# Substitutions in a nanobody against guanylate kinase

The target is guanylate kinase from the unclassified Parcubacteria group: MKHLIVIAGPTGCGESSVTRGILERLKNSERFITTTSRTPRGSEKNGVDYNFISQDDFKKKIAENYFLEYSYIKNRDDYYGTPKHQIDQKIKENKILIFNYDLVGAKAIKENYPGETLSIFIVPESLDQIRKQLLARNPKMPLEDLAKRLKNAEEELKDQTEYEHILVNKYQRLGETIKNCYQLIKQSLG

The starting nanobody, numbered sequentially along its chain: QVQLQESGGGLVQAGGSLRLSCAASGNTFRLYVFGWYRQAPGKERELVASITRYGSTDYADSVKGRFTISRDNAKNTVYLQMNSLKPEDTAVYYCAAGKVFMIRGISPADITFKYWGQGTQVTVSS

All structures and binding outcomes here come from computation, not from measurement.

1. Y54H/F101Q/D110Q/T112K gives far lower predicted affinity than the starting design and is dropped. In CDR2, the original Y54 hydrogen-bonds to target D159. In CDR3, F101 nestles among target E69, Y70, S71, Y101, V104 and G105, while D110 and T112 hold the target's Y72–N75 stretch. The variant has no reliable pose, and no single substitution can be blamed.

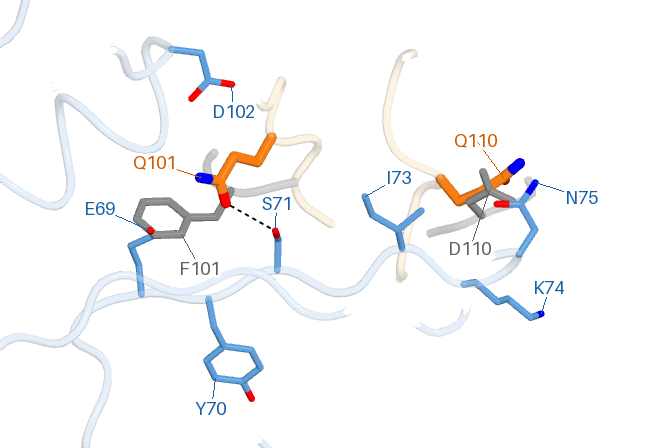
F101Q and D110Q near target E69, S71, K74 and N75, with old side chains gray, new ones orange and target residues blue. Throughout, dashed lines are the polar contacts of just the one model drawn; some don't hold up in repeat predictions, and the text doesn't count them.

2. With L31V/Y54F/R104K/D110A, predicted affinity is about unchanged, so the starting design stays. In CDR1, valine keeps leucine's contacts with target L103 and V104 but misses K107. F54 and A110 still lie against the target without their predecessors' hydrogen bonds, and the salt bridge from binder position 104 moves from target E15 to E156. Together, these changes appear tolerable.

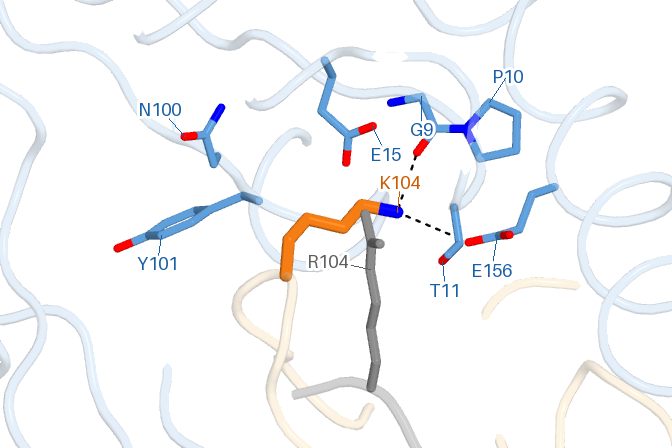
R104K near target G9, E15 and E156, with the old binder laid onto the new pose.

3. V100Y/F101Y/I103K/R104E, all in CDR3, is predicted to destabilize the complex and is set aside. No dependable pose emerges. Plausibly, lysine suits target I73 and Y80 less well than isoleucine does, and glutamate is repelled by target E15, the arginine's former partner.

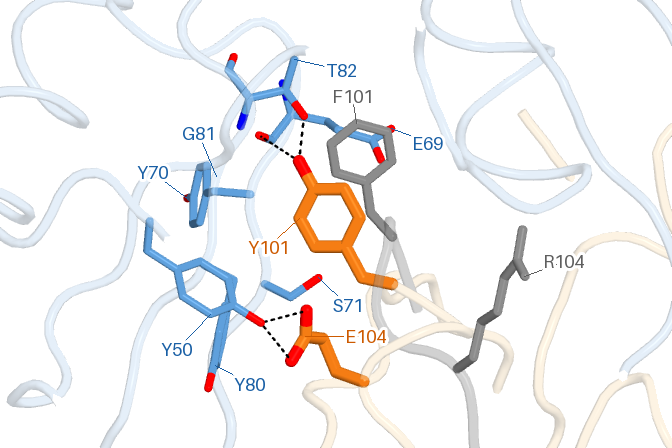
F101Y and R104E near target Y50, E69, S71 and Y80.

4. R30N/V100G/F101Y/I106M is inferior by the score and is not kept. Asparagine cannot reproduce the salt bridge from binder R30 to target D159, glycine may loosen CDR3, and methionine replaces a branched side chain resting on target I73. With the pose uncertain, these remain possible causes only.

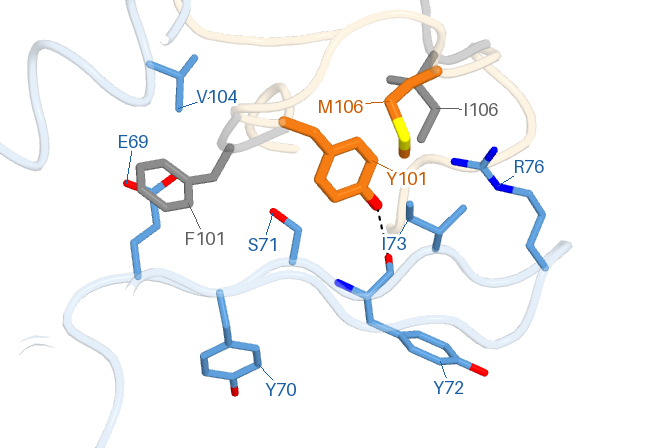
F101Y and I106M near target E69, S71, I73 and R76.

5. L31N alone makes predicted affinity much lower, and leucine stays. It covers target L103, V104 and K107, a helical patch of mostly nonpolar surface. The model cannot place the variant with confidence, but since valine was tolerated in variant 2, the likely problem is putting a polar amide against that patch.

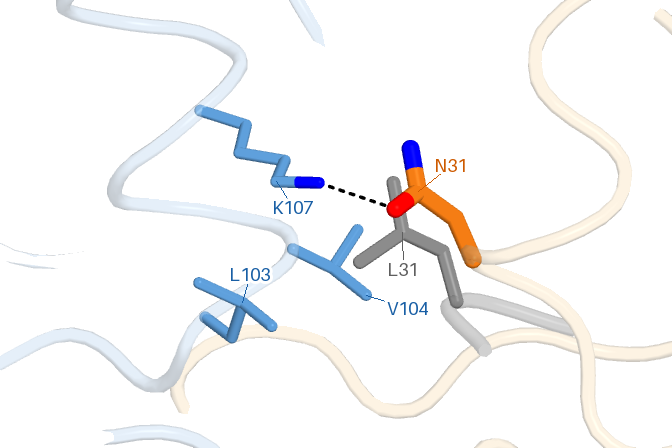
L31N near target L103, V104 and K107.

6. For R104T, predicted affinity is lower, so the substitution is discarded. The binder's arginine reaches target E15 to form a salt bridge, whereas the variant has no trustworthy pose. Short, branched threonine probably can neither span that distance nor find another partner.

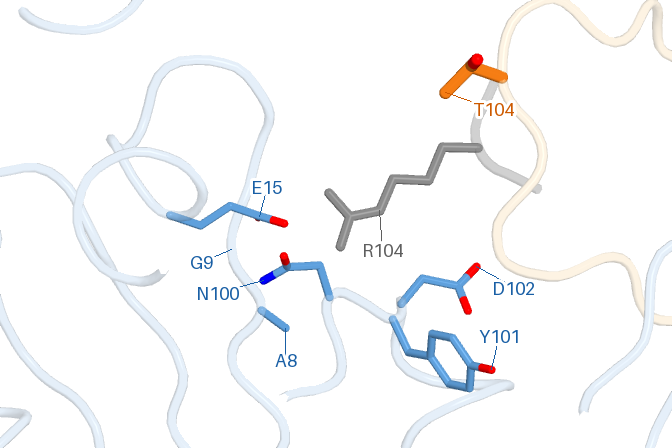
R104T near target G9, E15, Y101 and D102.

7. F101Q, this time alone, is predicted to stabilize the complex and becomes the working design. Glutamine gives up the ring's contacts with target E69, Y70 and S71, stays against Y101, V104 and G105, and hydrogen-bonds to the backbone of target D102. Binder M102 also bonds to that residue through its backbone, though binder I103 loses its packing. The pocket seems to reward a polar side chain that finds a partner, and F101Q by itself does not account for variant 1.

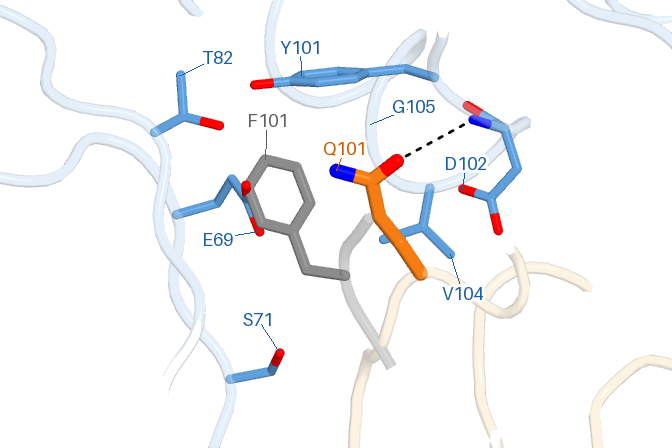
F101Q near target E69, S71, Y101, D102 and V104.

8. R104P is inferior to the working design by the score and is dropped. The arginine, which now lies on target Y80, gives way to a proline with no lasting contact. Binder I103 regains target Y80, but Q101 slips off target V104 and G105. Proline's short, rigid ring may both lack reach and distort the loop.

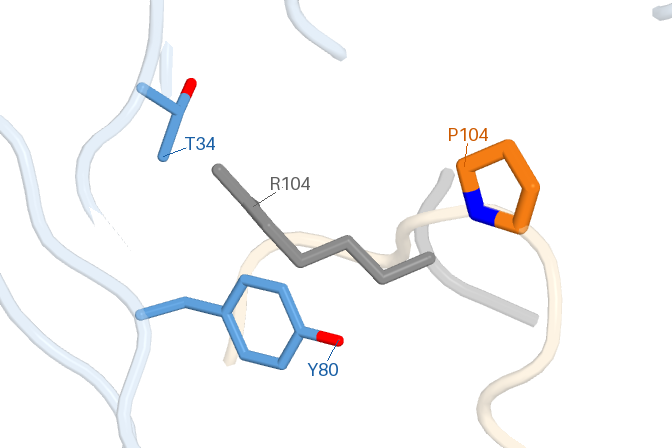
R104P near target T34 and Y80.

9. Predicted affinity is far lower with G105D, so the CDR3 glycine remains. It only grazes target R76. An aspartate might seem a natural partner for that arginine, but no credible pose results. Contacts do not explain the loss; the loop may need glycine's small size or backbone freedom.

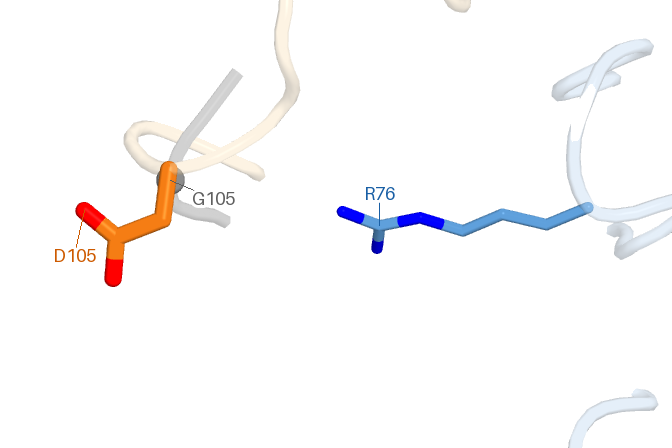
G105D near target R76.

10. S56D/Q101F/M102L is superior by the score and is carried forward. In CDR2, a serine that hardly reached the target becomes an aspartate paired with target K148. L102 packs against target T34, Y80, G81 and Y101, and the restored F101 again bonds through its backbone to target S71. The pose shifts, and binder R53 gains a salt bridge to target E155. The gain belongs to the combination and does not show that phenylalanine beats glutamine.

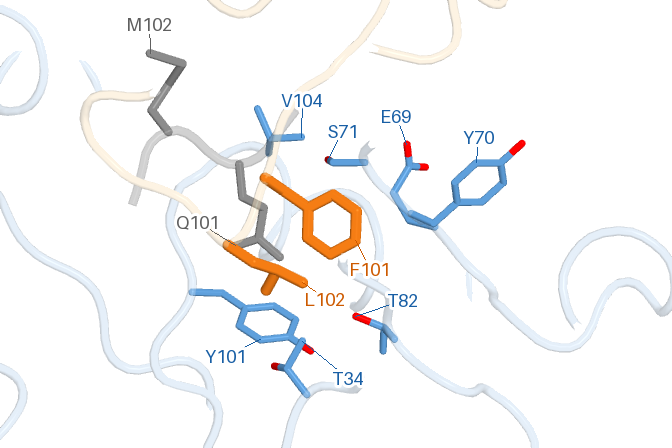
Q101F and M102L near target T34, E69, S71 and Y101.

11. With F101R/R104Y/I111P, predicted affinity is higher again, making this the working design. R101 keeps the packing on target V104 and G105 and adds a salt bridge to E69, a good match for a hydrocarbon stem with a charged tip. Binder position 104, lately bridging target E15 and E156, now rests a tyrosine on target Y50, so it need not always be positive. Neither residue at binder position 111 makes steady contact. The pose moves again, and credit cannot be divided.

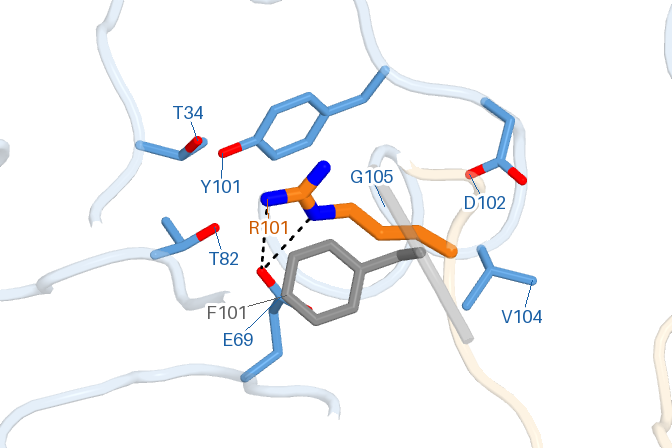
F101R near target E69, Y101, V104 and G105.

12. Y54L/L102R/I103Y/D110N is predicted to stabilize the complex further and is adopted. R102 forms salt bridges with target E15 and E156, the pair that binder R104 once held. Y103 keeps isoleucine's contact with target Y80, adds T34, and hydrogen-bonds to E69 and S71. N110 makes a backbone hydrogen bond with target K74, while L54 retains tyrosine's packing on target N152, E155 and E156 without its hydrogen bonds. The new polar links in CDR3 may outweigh that loss, though no substitution is isolated.

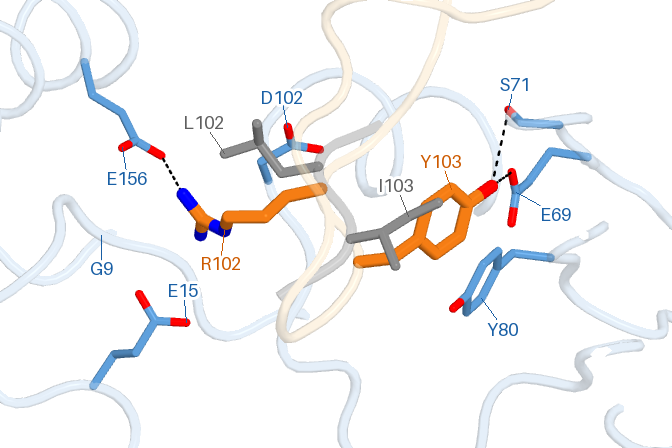
I103Y and L102R near target E15, E69, S71, Y80 and E156.

13. L31K/L54G/Y103N/S107N is far inferior by the score and is left behind. Its pose is unresolved, but three packing side chains change at once: L31 becomes charged beside target L103 and V104, position 54 loses its side chain, and Y103 loses its ring and reach. Binder S107 only brushed target I73, so it seems a less likely cause.

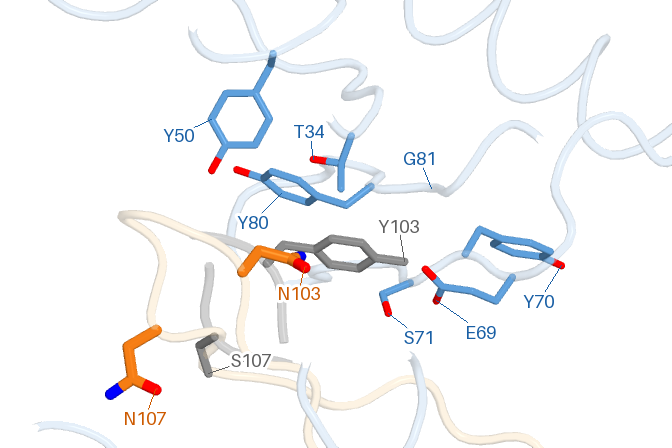
Y103N and S107N near target T34, E69, S71 and Y80.

14. K99R/R101F/T112S is predicted to destabilize the complex greatly, and the working design stands. Binder K99 has little contact, and T112 bonds to target Y72 through its backbone. R101 has more to lose, since it now hydrogen-bonds to target T34, T82 and Y101 besides pairing with E69. That makes it the leading suspect, although no firm pose is available to check.

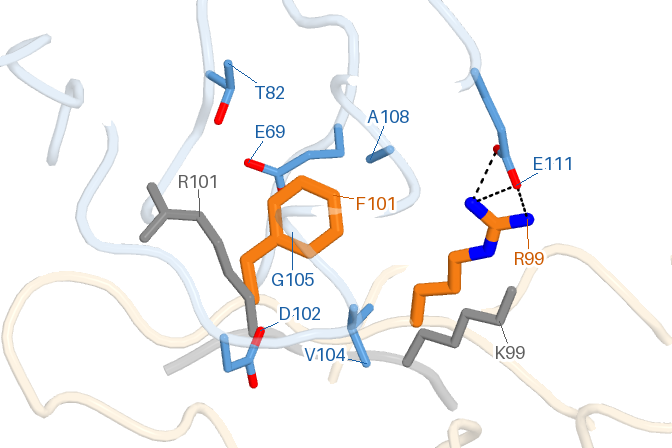
R101F and K99R near target E69, T82, V104 and G105.

15. T28D/P111I/T112S leaves predicted affinity essentially level and is not adopted. In CDR1, D28 only skims target K107, and I111 is similarly marginal beside target Y72 and I73. S112 preserves the backbone hydrogen bond to target Y72, which needs no particular side chain. This weakens the case against T112S in variant 14.

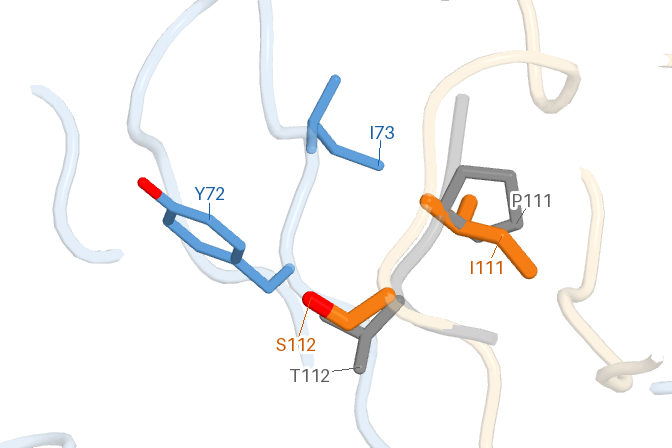
T112S and P111I near target Y72 and I73.

16. With R101F alone, predicted affinity is far lower, and arginine is retained. Phenylalanine still fits against target E69, Y101, V104 and G105, but the salt bridge and hydrogen bonds vanish, and binder Y103 no longer packs on target S71. Phenylalanine served in earlier designs, yet in this setting filling the pocket is apparently not enough without the polar links.

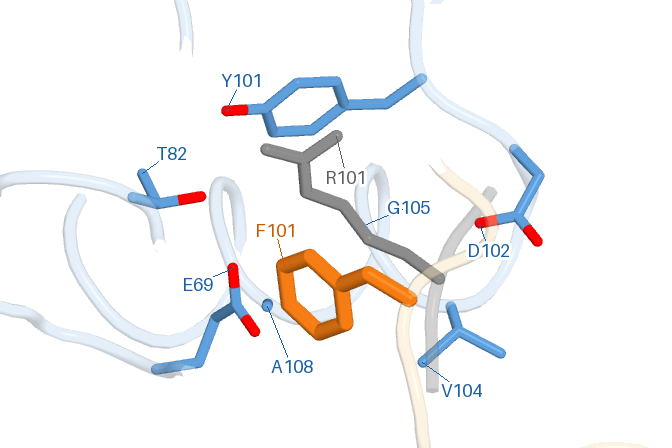
R101F near target E69, T82, Y101 and V104.

The best design overall is variant 12, which carries Y54L/S56D/F101R/M102R/I103Y/R104Y/D110N/I111P. It is far superior to the start by the score, and its interface is modelled with confidence.

Its sequence is: QVQLQESGGGLVQAGGSLRLSCAASGNTFRLYVFGWYRQAPGKERELVASITRLGDTDYADSVKGRFTISRDNAKNTVYLQMNSLKPEDTAVYYCAAGKVRRYYGISPANPTFKYWGQGTQVTVSS

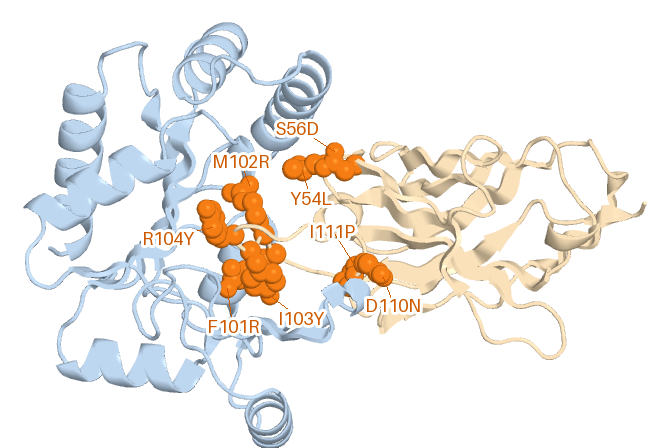
The whole final complex, with the target pale blue, the binder pale orange and side chains that differ from the start as orange spheres.

The predictions favor a binder that combines nonpolar packing with positive charges directed at the target's acidic residues. The clearest evidence is for arginine at binder position 101, lying along target V104 and G105 and pairing with E69, and for a nonpolar side chain such as leucine at binder position 31, covering target L103 and V104.

Other preferences come from combined substitutions: arginine at 102 for target E15 and E156, tyrosine at 103 to pack on target Y80 and bond to E69 and S71, aspartate at 56 near target K148, and a packing side chain at 54. Binder R30 and R53 pair with target D159 in the final model, while positions 110 and 112 grip target K74 and Y72 through the backbone.

The predictions argue against asparagine at binder position 31, aspartate in place of G105, and a return to phenylalanine at 101 once the polar network has formed. At 104 they disfavored threonine and proline in earlier designs, while arginine, lysine and tyrosine, all with longer reach, each found a partner.